# Designing a nanobody against an AbiEi antitoxin

The target is the AbiEi antitoxin, a type IV toxin-antitoxin transcriptional regulator from Actinopolymorpha.

Target sequence: MPAPVPLPTELRLRPFRIEEARQLGLSVEVLRGRRFCRIFRGVYACAELPDTLALRAAAARLLVPHAVLSHVTAAALRDLPVPADSRVHVTLPPTIRGPEIAGIVAHKGVLNSVTTFRGLPLTDPAQTFLDLGRGLGLVDTVILGDAIVRHGFAKLSELALAAGR

Starting nanobody, numbered sequentially: EVQLQASGGGLVQAGGSLRLSCAASRSIFSILSMGWYRQAPGKQRELVASITDKGDTLYPDSVKGRFAISRDNAENTVYLQMNSLKPEDTAVYYCNTFDSLARFFWGQGTQVTVSS

Structure prediction before any mutation:
Amino acid sequence: MPAPVPLPTELRLRPFRIEEARQLGLSVEVLRGRRFCRIFRGVYACAELPDTLALRAAAARLLVPHAVLSHVTAAALRDLPVPADSRVHVTLPPTIRGPEIAGIVAHKGVLNSVTTFRGLPLTDPAQTFLDLGRGLGLVDTVILGDAIVRHGFAKLSELALAAGR
Amino acid sequence: EVQLQASGGGLVQAGGSLRLSCAASRSIFSILSMGWYRQAPGKQRELVASITDKGDTLYPDSVKGRFAISRDNAENTVYLQMNSLKPEDTAVYYCNTFDSLARFFWGQGTQVTVSS
Repeated sequence: MPAPVPLPTELRLRPFRIEEARQLGLSVEVLRGRRFCRIFRGVYACAELPDTLALRAAAARLLVPHAVLSHVTAAALRDLPVPADSRVHVTLPPTIRGPEIAGIVAHKGVLNSVTTFRGLPLTDPAQTFLDLGRGLGLVDTVILGDAIVRHGFAKLSELALAAGR
Repeated sequence: EVQLQASGGGLVQAGGSLRLSCAASRSIFSILSMGWYRQAPGKQRELVASITDKGDTLYPDSVKGRFAISRDNAENTVYLQMNSLKPEDTAVYYCNTFDSLARFFWGQGTQVTVSS
């Protein structure tokens, strides 16, 4: 009788696509078992991993490698005060067709500046502020802007310049 | 795990061109995208260009039309052709990879200096 194929350490620590699991000999039956959770269609992680926004953001990038994390996701990854949202928000250039995947909210827009934070590409703090300002009420917008400045992510002048266009 | 070797930086006059290259070591996990970032003194590291394994490219507006990214999937090598260089393009340029386990790997930076 053959021994079960051992799971490489990398798959225990990271989200992965079904294609990677297949290449390592894991069946769909095993992936549907209690050791794994489906994060998105075709993307899994070990059930032992905490279900964090960072995990879901990394998993979303496996499906949309061009995606830049944006809006509430970019703000929440920076620990900024925004409404909770379990969905992953991404922005894509207008020239790239966005996916229709449950749990991913794809925005089309101009990407003025993209930075990294904890190894993930995000809209920079000023763009993130503008993205959210359309949907937040006045008080929440002021709270967000104050938090950005207090954390040192941007200066007040940078937020004002971005808002002026 | 993945090692990245970048080259091609240097000093160039405004209006000139440079071509950067970056080779990634072999891995059993697919490289889903490769990219170039840059960091000027006192600024955050910012994306310059990225390209997926399917050839889809992304450019921020500051470099659109002047820079071109390409990759050789067989050699895991990414290139950045930089034309019409301006002094504001002066920065350390870093290549990176994003693999099928959602891992980012970064190369050593290479200095690009554009004099007026």

All structures and outcomes here are computed, not measured, and real binding may differ.

## Threonine in place of Phe29, lysine in place of Arg103

Problem: Report the expected effect of these binder replacements relative to the parent, the best design so far.

Solution: Binding is likely impaired. In CDR1, Phe29 rests against target Glu10, whereas threonine finds no steady partner. In CDR3, lysine keeps Arg103's contact with target Arg14 but brings the two positive charges close. Lost packing or repulsion could be responsible, and the starting design remains the parent.

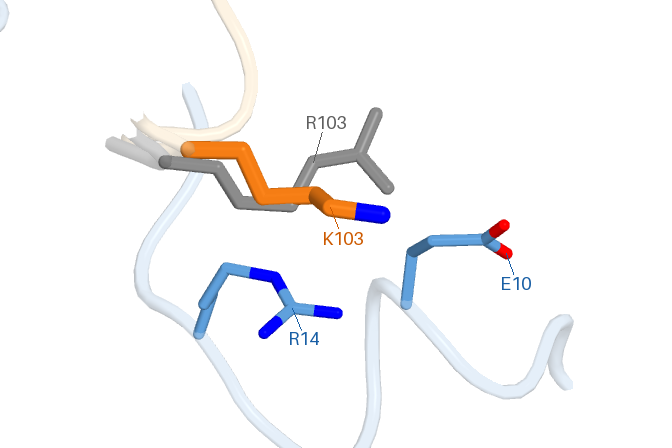
Lysine in place of Arg103 near target Glu10 and Arg14, with the old side chain gray, the new one orange and target residues blue. These views use one predicted model apiece and draw its polar contacts as dashes; a bond that most other predictions lack is treated as absent in the text.

## Arginine in place of Ser50, asparagine in place of Phe98

Problem: Do these replacements compromise predicted binding?

Solution: Yes, severely, and no reliable pose emerges. In the parent, CDR2's Ser50 hydrogen-bonds to target His66, and CDR3's Phe98 lies against target Arg61 and Leu62. Arginine may crowd the first site, or asparagine may leave the second poorly covered.

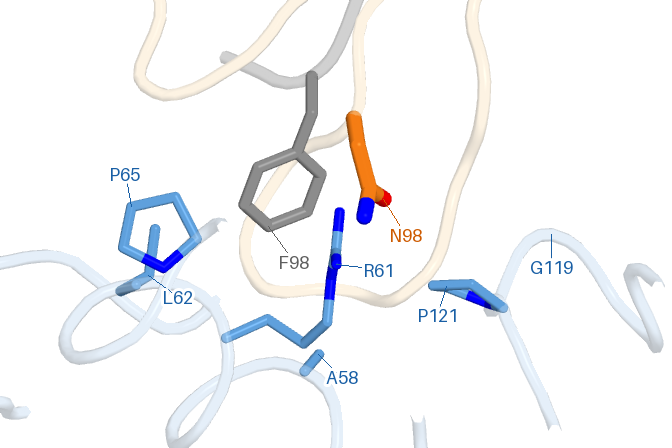
Asparagine in place of Phe98, laid onto the parent's pose, near target Arg61 and Leu62.

## Proline in place of Phe98

Problem: Up, down or flat: how does proline here affect predicted binding?

Solution: Far down, with no dependable pose. Proline restricts the backbone and removes the aromatic ring that covers target Arg61 and Leu62. That broad face is probably a key support for the interface.

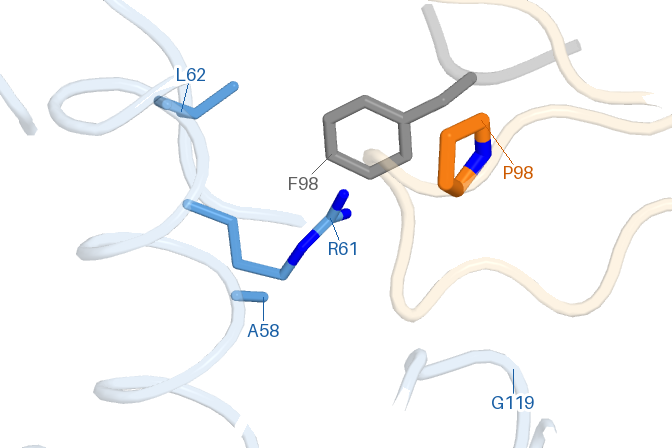
Proline in place of Phe98, near target Ala58, Arg61 and Leu62.

## Methionine in place of Leu32

Problem: Is expected binding up, down or flat after this replacement?

Solution: Sharply down, and the binder's placement becomes uncertain. CDR1's Leu32 nestles against target Leu62 and Pro65. Methionine is also hydrophobic but longer and more flexible, suggesting that leucine's compact, branched shape matters.

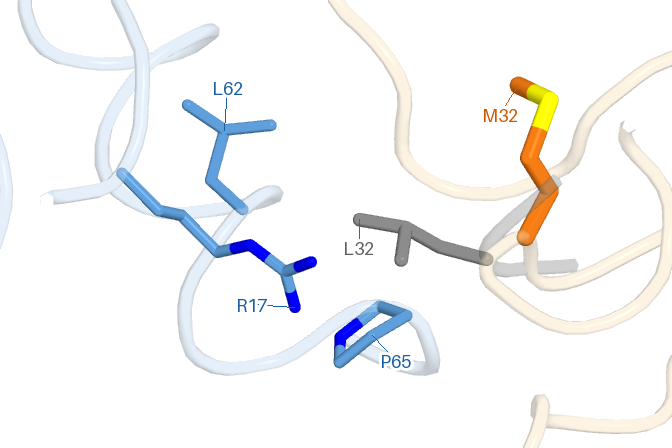
Methionine in place of Leu32, laid onto the parent's pose, near target Leu62 and Pro65.

## Lysine in place of Phe98

Problem: Report the expected outcome of lysine here relative to the parent.

Solution: Binding is likely much weaker, with no trustworthy pose. Lysine would bring positive charge toward target Arg61 and cover target Leu62 poorly. Since uncharged proline also fares badly, losing the ring is the simpler shared explanation.

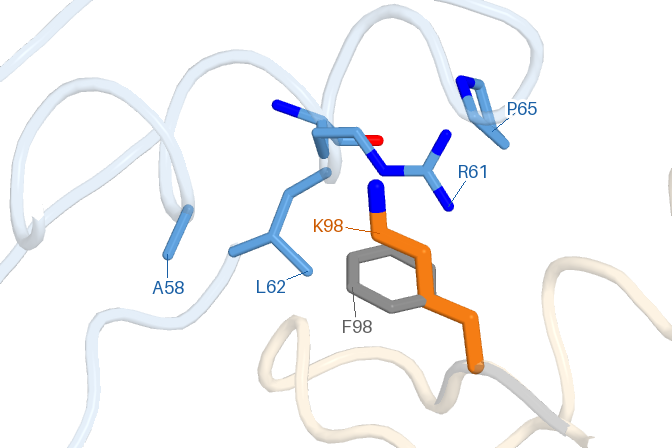
Lysine in place of Phe98, laid onto the parent's pose, near target Arg61 and Leu62.

## Threonine in place of Ile28, glutamine in place of Phe104

Problem: Does this pair compromise predicted binding?

Solution: No, it strengthens it. CDR1's Ile28 only grazes target Gln23, and threonine has no lasting contact. CDR3's Phe104 lies across target Gly119, Leu120 and Pro121, while glutamine hydrogen-bonds to the backbone of Gly119. Elsewhere, binder Leu58 leaves target His66, and binder Ala102 leaves target Ala58.

An accessible backbone may suit an amide better than a ring, though neither replacement is tested alone. Both carry forward in the new parent.

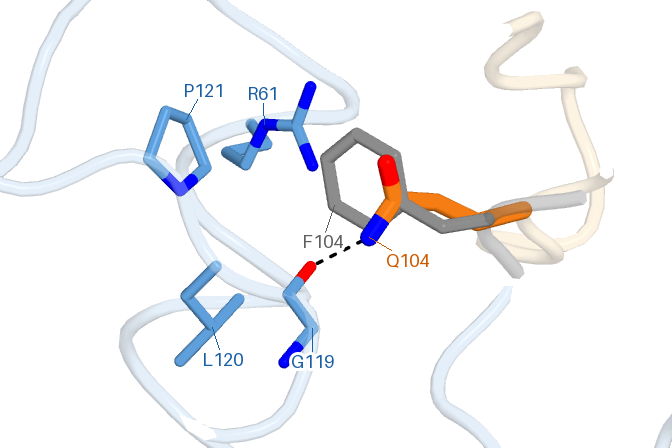
Glutamine in place of Phe104, near target Gly119, Leu120 and Pro121.

## Glycine in place of Arg103

Problem: Answer with up, down or flat: what happens to modelled binding?

Solution: Down, by a wide margin, with no settled pose. Despite their like charges, binder Arg103 lies against target Arg14, and arginines can stack through their flat guanidinium groups. Glycine removes that surface and may loosen CDR3.

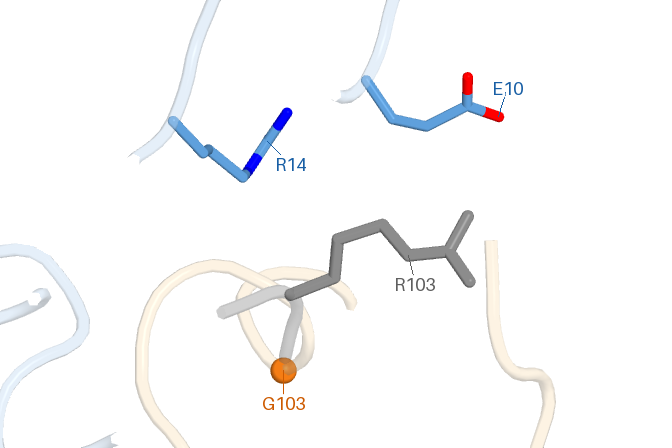
Glycine in place of Arg103, laid onto the parent's pose, near target Glu10 and Arg14.

## Methionine in place of Phe29, asparagine in place of Thr52

Problem: Up, down or flat: predicted binding after these replacements?

Solution: Far down, and the complex cannot be placed reliably. In this parent, Phe29 sits against target Glu20 and Leu24, while CDR2's Thr52 touches target His66. Losing either the rigid ring or threonine's branched shape could spoil the fit.

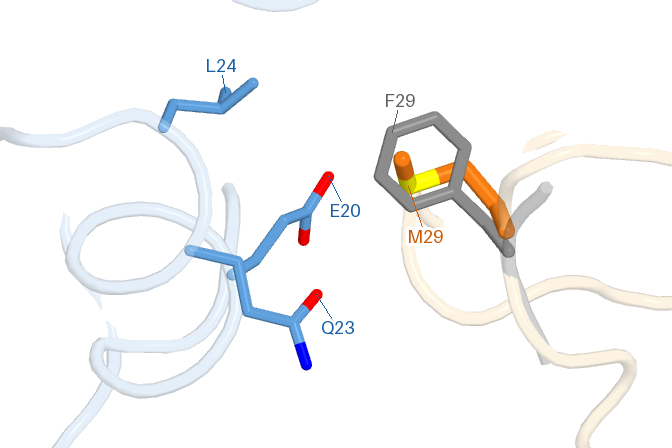
Methionine in place of Phe29, near target Glu20, Gln23 and Leu24.

## Arginine in place of Leu58

Problem: Report the expected outcome of arginine here relative to the parent.

Solution: Binding is likely severely impaired, and no convincing pose remains. CDR2's Leu58 tucks against target Pro93 and Leu111. This nonpolar patch probably offers little to offset the cost of burying a long, charged side chain.

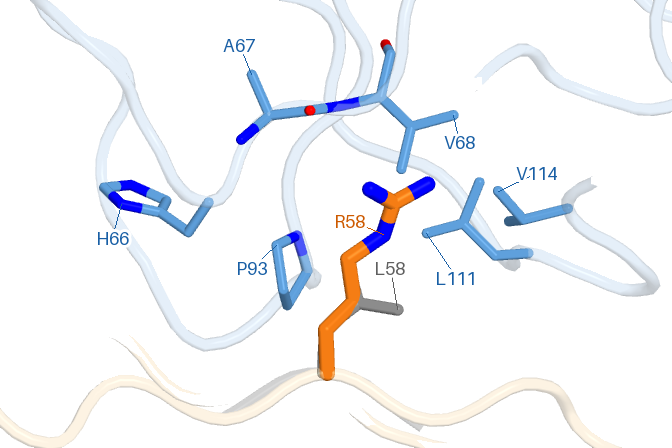
Arginine in place of Leu58, laid onto the parent's pose, near target His66, Pro93 and Leu111.

## Glutamate in place of Asp56, leucine in place of Ser100

Problem: Is this pair expected to compromise binding?

Solution: Yes, greatly. In CDR2, Asp56 touches target Ile96, whereas glutamate meets target His66 through packing and a backbone hydrogen bond. Binder Leu58 also returns to that histidine. In CDR3, leucine keeps Ser100's contact with target Glu20 but cannot keep its hydrogen bond. Greasy bulk beside that acid may be costly, although glutamate could share the blame.

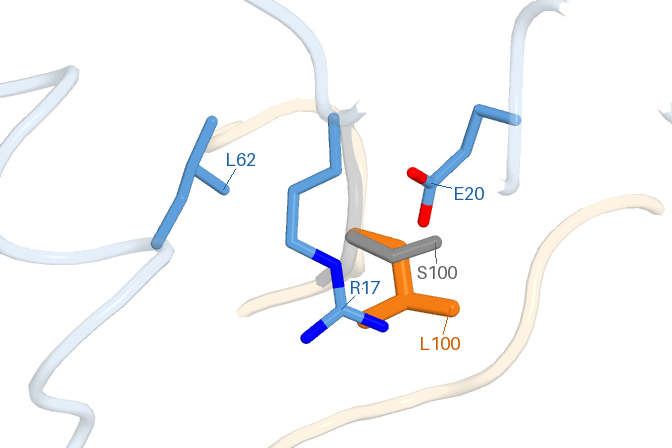
Leucine in place of Ser100, near target Arg17, Glu20 and Leu62.

## Tyrosine in place of Ser33, serine in place of Arg103

Problem: Does this pair send predicted binding up, down or leave it flat?

Solution: Steeply down. CDR1's Ser33 merely brushes target Arg61 and Pro65, while tyrosine presses against Pro65. Serine trades Arg103's packing on target Arg14 for a hydrogen bond. Binder Asp61, in the framework, also loses its backbone bond to target Leu111. Tyrosine may nudge the binder aside, or serine may supply too little surface, as glycine seems to.

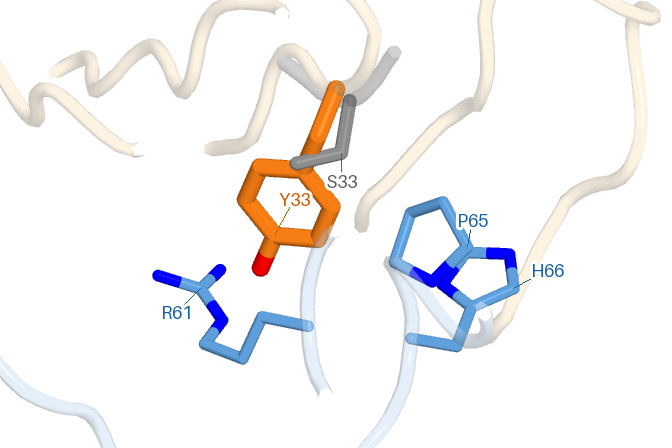
Tyrosine in place of Ser33, near target Arg61, Pro65 and His66.

## Glycine in place of Ser100

Problem: Up, down or flat: expected binding after this replacement?

Solution: Up. Ser100 touches and hydrogen-bonds to target Glu20. Glycine gives that up and forms a backbone-to-backbone hydrogen bond with target Arg17. CDR1 engages the same arginine, with binder Ser30 hydrogen-bonding to it and binder Leu32 packing against it.

Removing the side chain probably allows a closer approach, consistent with the poor showing of the design with leucine here. Gly100 joins Thr28 and Gln104 in the new parent.

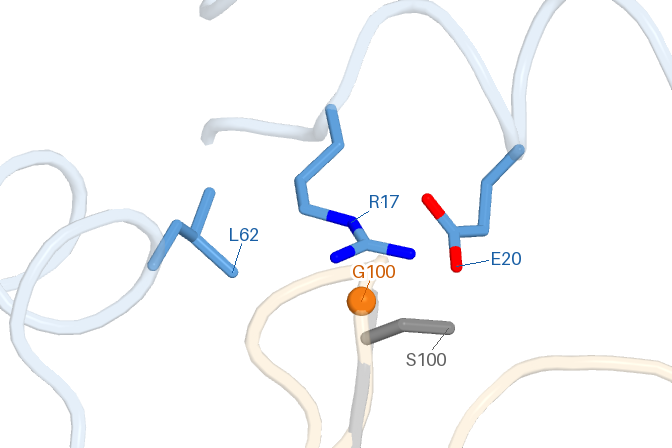
Glycine in place of Ser100, near target Arg17, Glu20 and Leu62.

## Valine in place of Ser30, isoleucine in place of Phe98

Problem: Report the expected outcome of these replacements relative to the parent.

Solution: Binding is likely far weaker, with no credible pose. Valine lacks a hydroxyl for Ser30's hydrogen bond to target Arg17. Isoleucine stays hydrophobic but cannot present Phe98's flat face to target Arg61 and Leu62. Either loss might be enough.

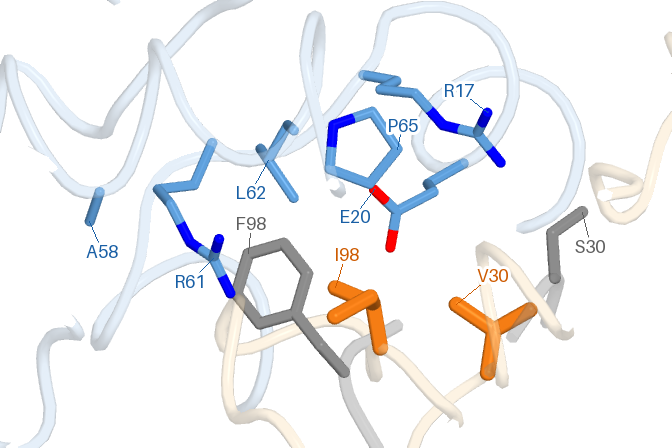
Isoleucine in place of Phe98 and valine in place of Ser30, near target Arg17, Arg61 and Leu62.

## Tryptophan in place of Leu32, aspartate in place of Phe98

Problem: Do these replacements compromise modelled binding?

Solution: Yes, heavily, leaving the pose unresolved. Tryptophan may overfill Leu32's space among target Arg17, Leu62 and Pro65. Aspartate could in principle pair with target Arg61, but it sacrifices Phe98's cover of Leu62. Both positions are sensitive to single replacements, so either could drive the decline.

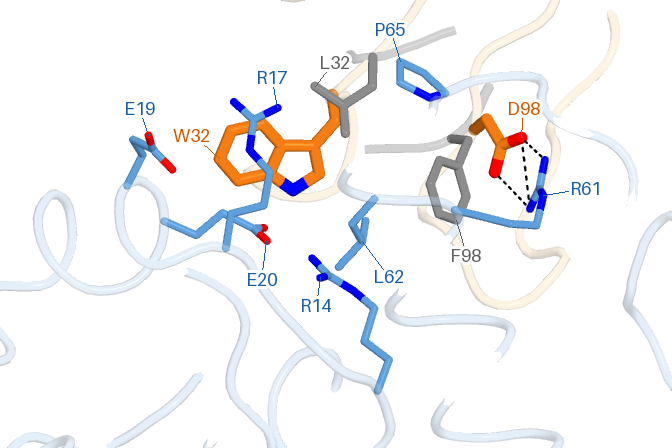
Tryptophan in place of Leu32 and aspartate in place of Phe98, near target Arg17, Arg61, Leu62 and Pro65.

## Glutamine in place of Leu101

Problem: Answer with up, down or flat: how does glutamine here affect predicted binding?

Solution: Down. CDR3's Leu101 packs between target Glu10 and Glu20. Glutamine keeps only the Glu10 contact and adds a backbone hydrogen bond to target Arg14. Binder Thr28 gains a backbone bond with target Gln23, but binder Ser30 loses its bond to target Arg17. Leucine probably fits the glutamates' nonpolar stems better, so the parent stands.

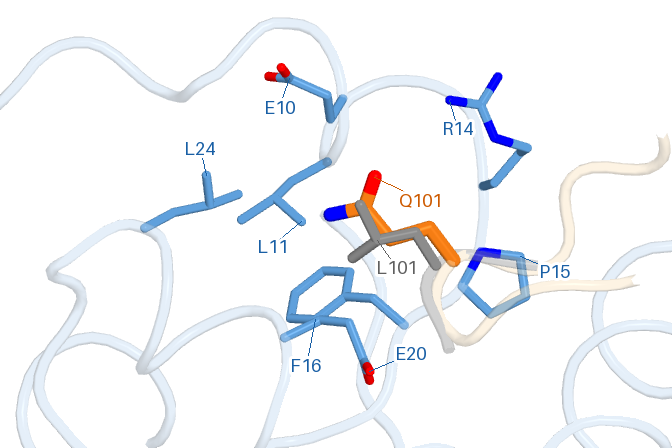
Glutamine in place of Leu101, near target Glu10, Arg14 and Glu20.

## The resulting design and what this target wants

The best design carries threonine in place of Ile28, glycine in place of Ser100 and glutamine in place of Phe104. It is predicted to bind far better than the starting nanobody, with a confidently modelled interface.

Final sequence: EVQLQASGGGLVQAGGSLRLSCAASRSTFSILSMGWYRQAPGKQRELVASITDKGDTLYPDSVKGRFAISRDNAENTVYLQMNSLKPEDTAVYYCNTFDGLARQFWGQGTQVTVSS

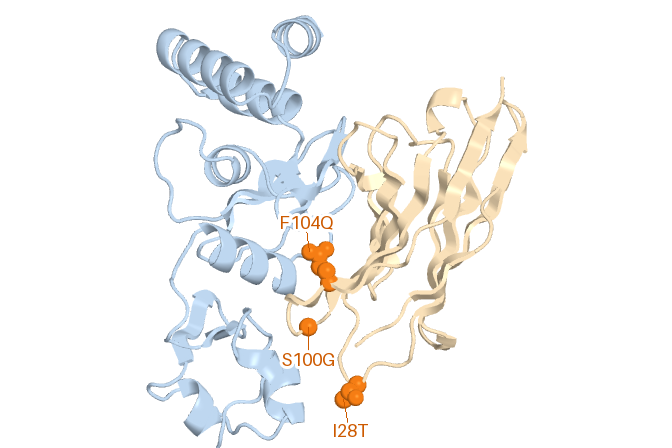
The final complex, with the target pale blue, the binder pale orange and the changed side chains as orange spheres.

The predictions favor closely fitted hydrophobic side chains on the binder: Phe98 against target Arg61 and Leu62, Leu32 against target Arg17, Leu62 and Pro65, Leu58 against target Pro93 and Leu111, and Leu101 between target Glu10 and Glu20. They also favor Arg103 beside target Arg14 and, less certainly, Phe29 against target Leu24.

Around target Arg17, they favor glycine at binder position 100, with Ser30 supplying a hydrogen bond. Gln104 appears to suit the backbone of target Gly119, though it is tested only alongside Thr28. Untested framework contacts complete the interface, including backbone bonds from binder Arg45, Leu47 and Asp61 to target Thr116, Val114 and Leu111, respectively.

The predictions argue against replacing Phe98, reshaping Leu32, putting charge at 58, making 101 polar, stripping the side chain from 103 or, probably, adding bulk at 100.